A tyrosine, set between a charged loop and a methionine-rich helix, stood out in the binding site of the target, a type II toxin-antitoxin system RatA family toxin from Alphaproteobacteria. All structures and binding outcomes described here were computed, and none was measured.

Target sequence: MPQFSVSRSVPYTAEQVFAIARDVAKYKEFLPLVKRSLVRGVRMDEQGREHFEGELTVAYDKLRIEEVMTSRVTVDPAALTVTARSDQGPVKHLVSEWKIVPTGERRCDINFTVDYTLKSKMLQMVLSGMFDMAVRKIMSAFEERARQLYGPAIS

Starting minibinder, 79 residues: MSEEEERSIAKDIADIVQEQFAYVEEHGEHESMEDFISRVVKDVEKKAGLGDDPRSRRIARKLRRVLRILLKHLGLLIL

Predicted starting complex, target first:
């Protein structure tokens, strides 16, 4: 079961936003704190889903923090989903999913869900409170990326 | 520590962390992660009314550990 979910309506097509969400290799160009982003081992399955390993270097120089994170990513163009699985660090069995749902001619909903199990109940509670902040910043970054690639929203 | 008390503290931590990141980004000079953690814990102690009693001290120690782990693994926030 998802333990956290957030949704945002944006004035871009589902195809435009999905194109941004699936392109993990370009995350360093627009996502906050992402210094490097790499994609490895791209393969396609019989259902047309793309599978790869994503590696992000996350850094915040003002606090002298740098960390490398890896995830197993599945891109499903039929469902408009980007699913990431990670067992790294304090998190066990983290599964996150971006799902893009068309809602109008030039609009879609960005839905984020995450299901996770943590070793510490306190850490689980802190992480849950911080996901809202982080996901909203990421959604804002997706929207700004869309503005850069496709121009201002016209409604 | 009750579940509701832990949830309230966790929410306060998230709010305070966001405020402190904004401050560091806008006005802050480079500093150690530990100095940042100390400021966040101090603000949480103030907001949640945590004093010098043994229970409050245990909560503060746990918060420092949790923040240290989270900050070293910022990728969990990006996914």
């Amino acid at each position: 079961m998802p333990q956290f979910s957030v949704s945002r309506s944006v004035p871009y097509t589902a195809e435009q936003v999905f194109a941004i969400a699936r392109d993990v290799a370009k995350y360093k160009e627009f996502l906050p704190l992402v210094k490097r982003s790499l994609v490895r081992g791209v393969r396609m399955d019989e259902q047309g889903r793309e599978h790869f390993e994503g590696e992000l270097t996350v850094a915040y120089d003002k606090l002298r923090i740098e960390e490398v994170m890896t995830s197993r990513v599945t891109v499903d163009p039929a469902a408009l989903t980007v699913t990431a699985r990670s067992d790294q660090g304090p998190v066990k069995h983290l599964v996150s999913e971006w799902k893009i749902v068309p809602t109008g001619e030039r609009r879609c909903d960005i839905n984020f869900t995450v299901d996770y199990t943590l070793k510490s109940k306190m850490l689980q509670m802190v992480l849950s409170g911080m996901f809202d902040m982080a996901v909203r910043k990421i959604m804002s970054a997706f929207e700004e990326r869309a503005r850069q690639l496709y121009g201002p929203a016209i409604s | 520590m009750s579940e509701e008390e832990e949830r309230s503290i966790a929410k306060d931590i998230a709010d305070i962390v966001q405020e402190q990141f904004a401050y560091v980004e806008e006005h802050g000079e480079h500093e150690s992660m530990e100095d940042f953690i100390s400021r966040v814990v101090k603000d949480v102690e103030k907001k949640a009314g945590l004093g010098d009693d043994p229970r409050s001290r245990r909560i503060a120690r746990k918060l420092r550990r949790v923040l240290r782990i989270l900050l070293k693994h910022l990728g969990l926030l990006i996914l």

In the starting model, that tyrosine, target Tyr60, met binder Phe21, Val24 and Glu25. Binder helices 1 and 3 lay against the target helix beginning at Lys121, and the loop after helix 1 ran beside target Lys62 and Leu63. Each round altered the baseline, meaning the best design so far, and changes were carried forward only if the variant ranked higher.

In round 1, Q18A was predicted to leave binding neither stronger nor weaker, and it was not kept. Binder Gln18, in helix 1, rested against target Met133, and alanine did the same. The glutamine amide therefore appeared to add little here.

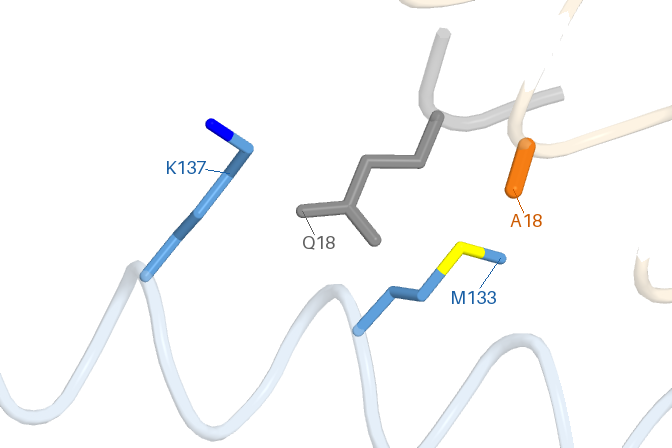
Q18A is shown near target Met133 and Lys137, with the old side chain gray, the new one orange and target residues blue. Only one of the repeated predictions is pictured each time, with dashes for its possible hydrogen bonds; a bond that most other predictions lack is treated as absent in the text.

In round 2, the A10I variant's computed affinity improved, and it became the baseline. In helix 1, binder Ala10 had touched target Met125 and Val126, whereas isoleucine reached Lys121, Met122 and Met125. A larger nonpolar side chain plausibly covered these flexible methionines better. Binder Glu25 also gained a salt bridge to target Lys137, so the benefit may not have been entirely local.

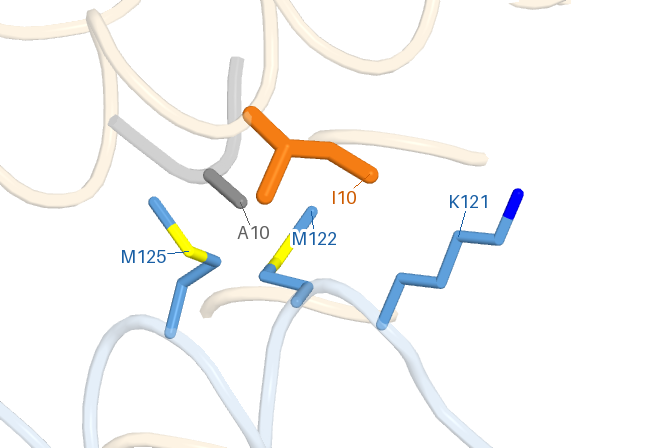
A10I is shown with target Lys121, Met122 and Met125, the old binder overlaid on the new pose.

In round 3, the binder with H30Y+K62L was a weaker predicted hit than the baseline. Binder loop residue His30 had formed hydrogen bonds with target Asp61 and Arg64, while tyrosine only lay against Asp61 and Lys62. In binder helix 3, Leu62 made fuller contact with target Met122 than lysine had. The lost loop bonds were a plausible cost, although neither change was tested alone.

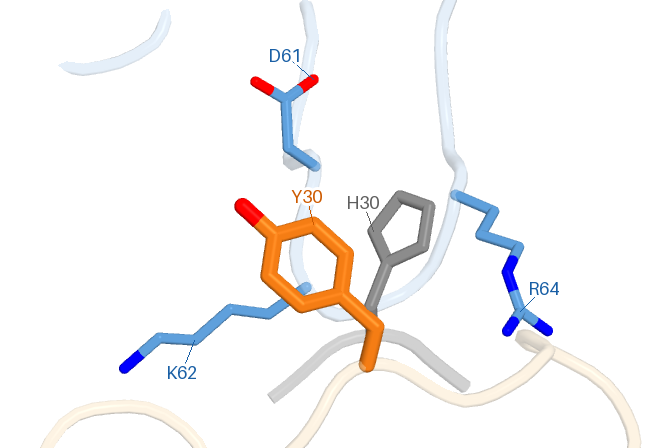
H30Y is shown beside target Asp61, Lys62 and Arg64.

With E6R+E31M in round 4, binding was expected to decrease. In helix 1, binder Glu6 had grazed target Lys121, and arginine settled against Met125. In the binder loop, Met31 still touched target Leu63 but lacked the backbone hydrogen bond that Glu31 had made to target Lys62. Looser loop pairing may have contributed, as may the loss of the salt bridge to target Lys137.

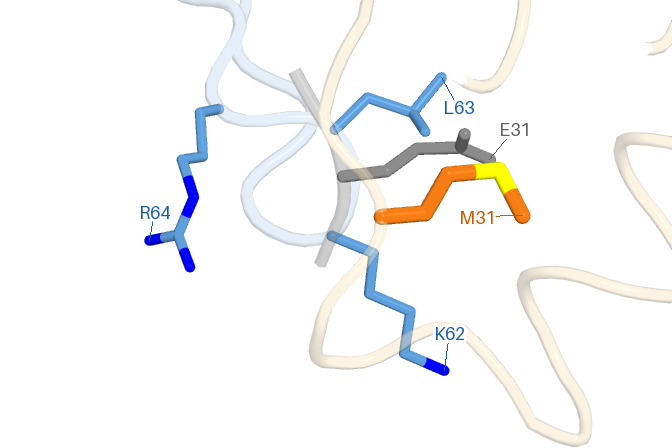
E31M is shown beside target Lys62, Leu63 and Arg64.

Predicted affinity after M33L+H73M, in round 5, stood below that of the baseline. Binder Leu33, in helix 2, preserved methionine's backbone bond to target Leu63 and its contact with Ile65. Binder loop position 73 moved from target Met69 to Pro90, Val91, Leu94 and Leu127. The added nonpolar contact apparently did not offset losses elsewhere, including the salt bridge from binder Lys72 to target Glu67.

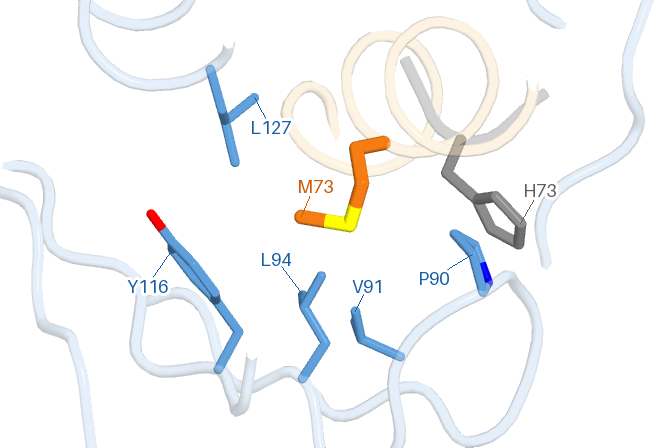
H73M is shown with target Pro90, Val91, Leu94, Tyr116 and Leu127, the old binder overlaid on the new pose.

Once E31D+F36W was made in round 6, the modelled interaction was undermined. Binder Asp31 and, in helix 2, Trp36 both touched target Leu63 as their predecessors had, so the larger ring found no new partner. The backbone bond to target Lys62 disappeared again, even with the negative charge retained. This suggested that glutamate suited the loop's geometry, though both of its replacements came with a second change.

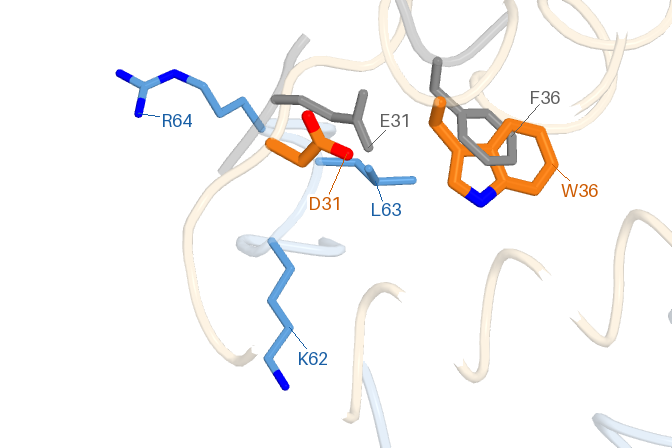
E31D+F36W is shown with target Lys62, Leu63 and Arg64.

In round 7, the predicted effect of M33E was weaker binding. Binder Glu33 remained against target Ile65 but lost the backbone hydrogen bond to Leu63. A carboxylate is costly to shield from water beside an isoleucine, which may explain why glutamate disturbed a pairing that methionine and leucine both supported.

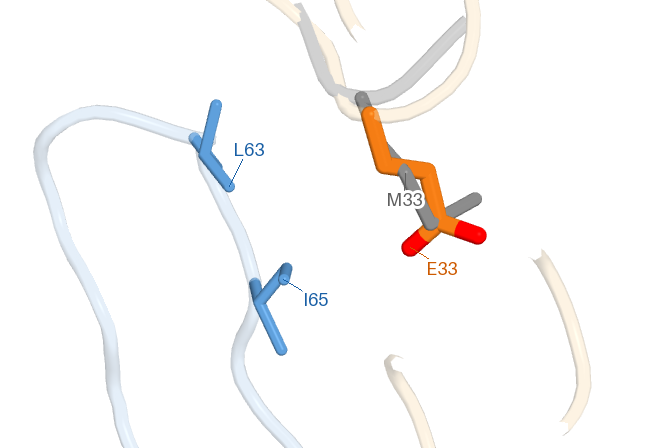
M33E is shown beside target Leu63 and Ile65.

In silico, the affinity of the round 8 variant, I69L, was on par with the baseline, which stayed in place. Either side chain at this helix 3 position leaned on target Pro90. The contact seemed indifferent to where the aliphatic side chain branched.

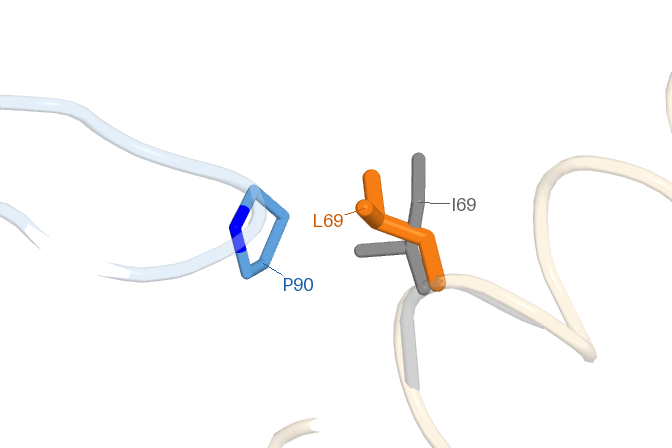
I69L is shown beside target Pro90.

In round 9, the binder with L77F+I78L was a comparable predicted hit and was not adopted. In helix 4, binder position 77 kept target Phe131 and exchanged Ala134 for Leu127. Binder position 78 kept target Leu56 and Ile138 and exchanged Tyr27 for Val58. This hydrophobic region appeared to accept more than one arrangement of nonpolar side chains.

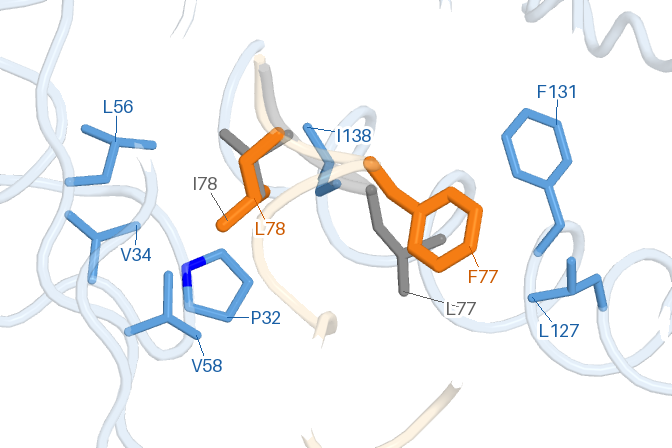
L77F+I78L is shown among target residues including Leu56, Val58, Leu127, Phe131 and Ile138.

With I10M+A14K in round 10, binding was expected to increase greatly, and both changes entered the baseline. Binder Met10 touched target Lys121, Met122 and Met125, as isoleucine had. One helical turn along, binder Lys14 kept alanine's contact with target Met125 and extended to Ser128, while binder Val17 gained target Val126 and Gly129. Long, flexible side chains may have seated the two helices together more closely. Lysine formed no salt bridge, which pointed to its reach more than its charge, but this round could not divide the credit between the changes.

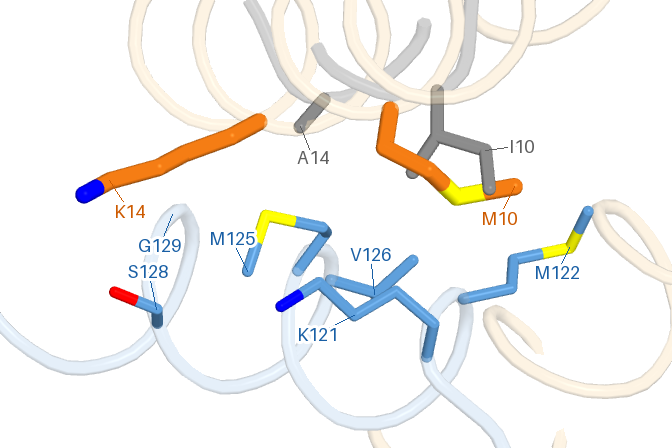
I10M+A14K is shown with target Lys121, Met122, Met125, Val126, Ser128 and Gly129.

In round 11, predicted affinity after M33E stood below that of the new baseline. Binder Glu33 again kept target Ile65 and lost the backbone bond to Leu63. The same result in a second background supported a preference for a nonpolar residue at this position.

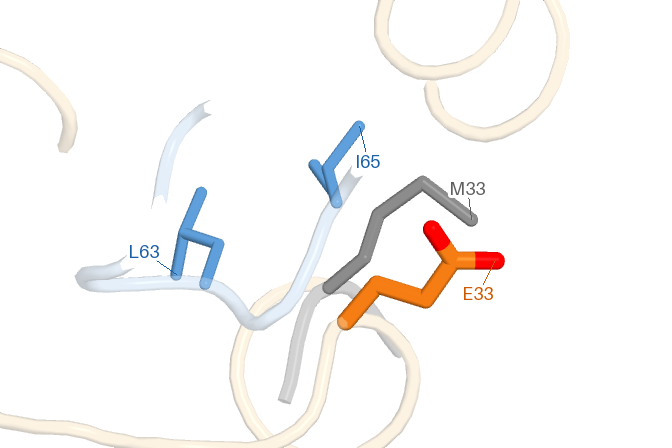
M33E is shown with target Leu63 and Ile65.

Once E25L+H30R was made in round 12, the modelled interaction was severely undermined. Binder Glu25 had hydrogen-bonded to target Tyr60 and Lys62 and paired with the charge of Lys137, whereas leucine only brushed Lys62. Binder Arg30 touched target Lys62 in place of histidine's contacts with Asp61 and Arg64. Dismantling this polar network probably caused the drop, with each change's share unresolved.

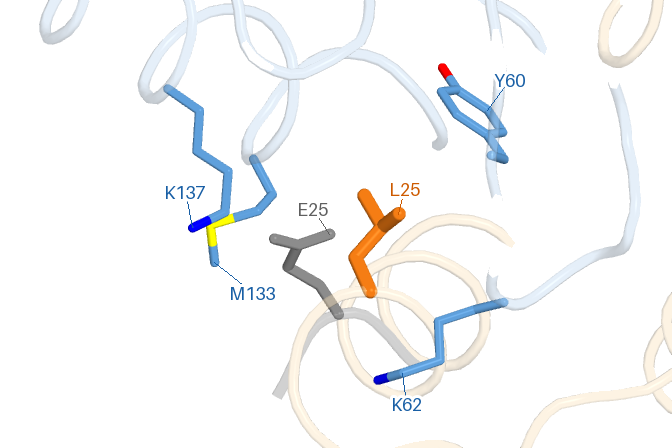
E25L is shown with target Tyr60, Lys62, Met133 and Lys137.

In round 13, the binder with Q18L+L79A was a far weaker predicted hit. The binder's terminal Leu79 had nestled among target Val24, Tyr27, Leu56, Val73 and Ala84. Alanine gave up that packing, and its backbone bond shifted from target Ser71 to Ser96. Binder Leu18 kept target Gly129 and added Met130. The vacated hydrophobic pocket seemed the likelier cause, but it was not isolated.

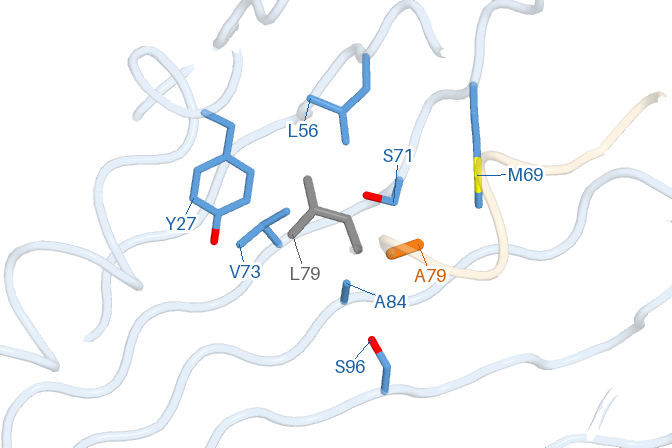
L79A is shown among target residues including Tyr27, Leu56, Ser71, Val73, Ala84 and Ser96.

With M10A in round 14, binding was expected to decrease sharply. Binder Ala10 still touched target Lys121 and Met125 but no longer reached Met122. Further along binder helix 1, Lys14 lost target Ser128, and binder Val17 lost target Gly129 and Met130. In agreement with round 2, a large nonpolar residue at position 10 appeared to help seat the helix.

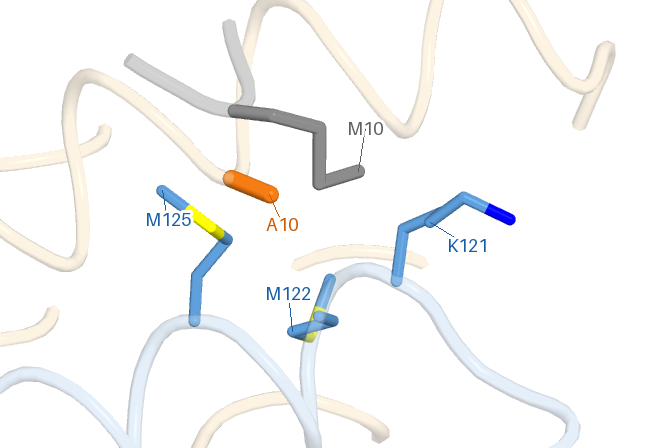
M10A is shown with target Lys121, Met122 and Met125.

Computed affinity after L70V+L79N, in round 15, stood below that of the baseline. In helix 3, binder Val70 kept target Val126 and Leu127 but traded Pro90 and Leu123 for Met130 and Phe131. Binder Asn79 left leucine's pocket contacts, hydrogen-bonding to target Val82 and Ser96 and touching Trp98. These polar bonds may have been a poor substitute for burying leucine, although the valine could also have contributed.

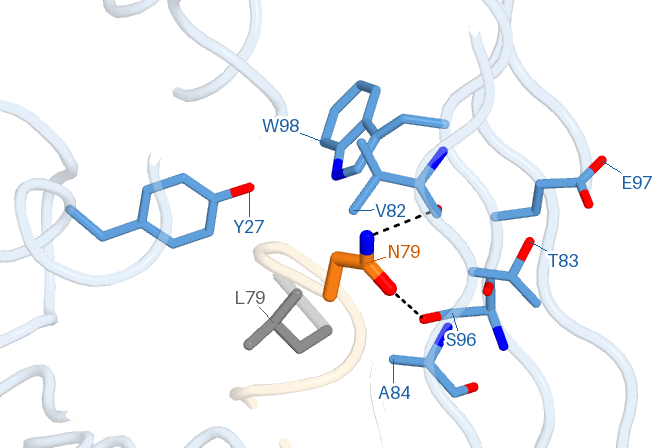
L79N is shown among target residues including Tyr27, Val82, Ala84, Ser96 and Trp98.

In round 16, the predicted effect of K14A was much weaker binding. Binder Ala14 retained target Met125 but lost Ser128, and binder Met10, Ile13 and Val17 also shed contacts with the same target helix. This single change indicated that Lys14 mattered in its own right, since Met10 without it did not sustain the gain of round 10.

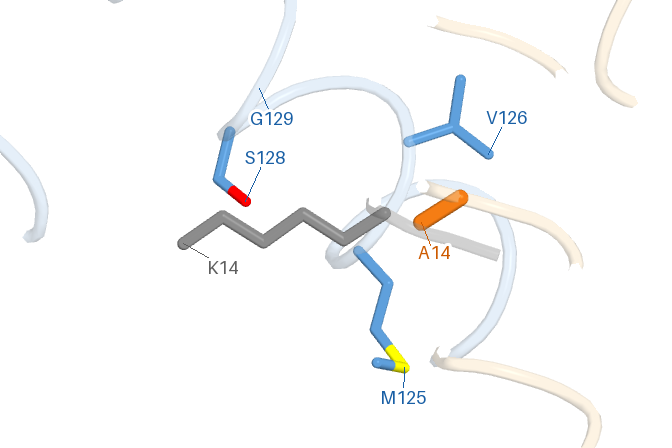
K14A is shown with target Met125, Val126, Ser128 and Gly129.

In round 17, the Q18S+L67A variant's affinity declined steeply in silico. Binder Gln18 had touched target Gly129, and binder Leu67, in helix 3, had touched target Val126. The variant could not be placed reliably on the target, so its contacts offered no explanation. Because position 18 had earlier tolerated alanine, lost support from Leu67 was a reasonable but unproven suspect.

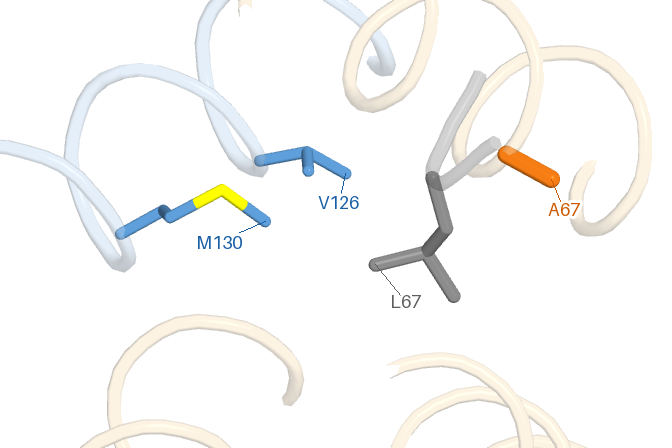
L67A is shown with target Val126 and Met130, the variant overlaid on the earlier design's pose.

In round 18, the binder with E29I was a far weaker predicted hit. Binder loop residue Glu29 had only skimmed target Lys62, while isoleucine pressed against Tyr60 and Leu63. Meanwhile binder Phe21 lost target Tyr60, and binder Val17 lost target Met130. A hydrophobic residue at this edge may have competed with existing contacts and shifted helix 1.

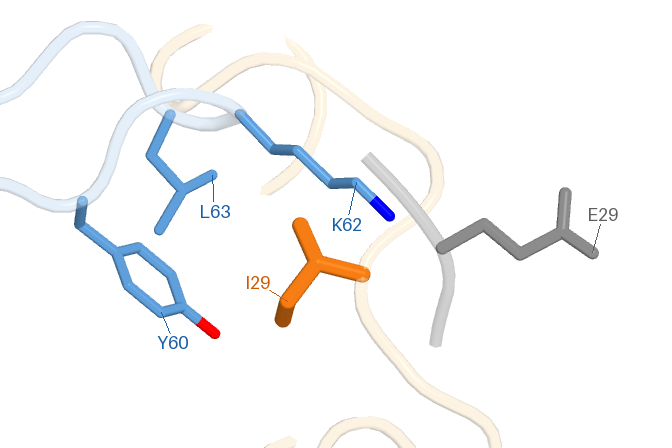
E29I is shown with target Tyr60, Lys62 and Leu63, the old binder overlaid on the new pose.

In round 19, A48Y+L70M was predicted to make binding much weaker. Binder position 48, in helix 2, had no consistent target contact as either residue. Binder Met70 kept target Val126 and Leu127 and added Met130 but, like valine, lost Pro90 and Leu123. Leucine's shape may have fitted best there, or the bulky tyrosine may have strained the binder's own fold.

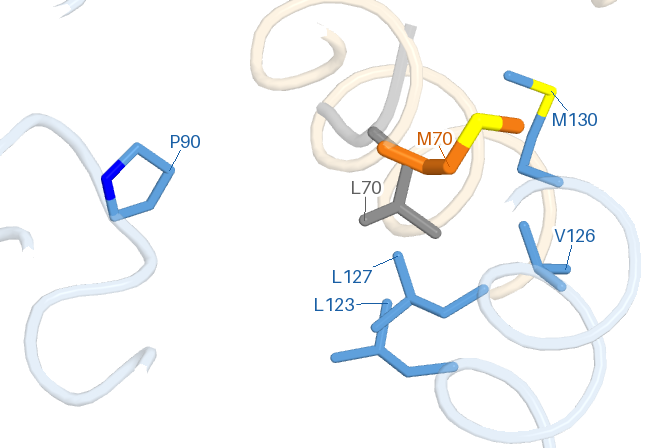
L70M is shown with target Pro90, Leu123, Val126, Leu127 and Met130.

The best design overall was the round 10 variant, which differed from the start by A10M+A14K. It ranked far above the starting design, and its interface was predicted with confidence.

Final sequence: MSEEEERSIMKDIKDIVQEQFAYVEEHGEHESMEDFISRVVKDVEKKAGLGDDPRSRRIARKLRRVLRILLKHLGLLIL

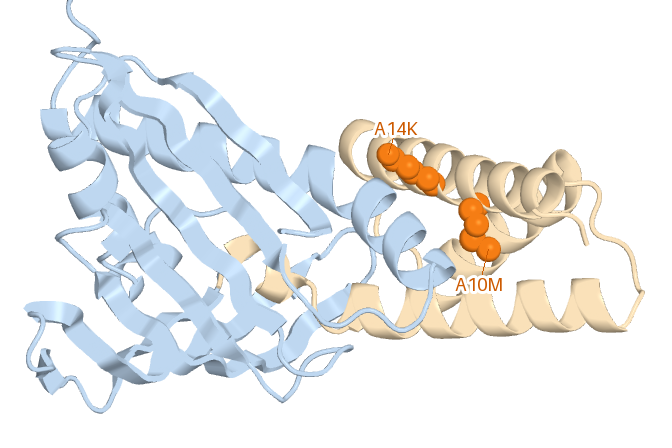
The final complex is shown with the target pale blue, the binder pale orange and the side chains of A10M+A14K as orange spheres.

Taken together, the predictions favored long side chains where binder helix 1 faced target Lys121 to Ser128: a large nonpolar residue at position 10, methionine in the best design, and lysine at 14. Around target Tyr60 and its loop, they favored polar contacts from binder Glu25 and His30, backbone pairing through Glu31, and a nonpolar residue at 33. Leucines at binder positions 67, 70 and 79 appeared to carry hydrophobic packing, with Leu79 filling the pocket by target Tyr27 and Leu56. The evidence for those leucines, and for positions 25, 30 and 31, came only from paired changes.

The models tolerated alanine at binder position 18 and similar nonpolar residues at 69, 77 and 78. They argued against alanine at 10 or 14, glutamate at 33, isoleucine at 29 and, less directly, a small or polar residue at 79. Added nonpolar contact was generally disfavored when it came at the expense of existing hydrogen bonds or packing.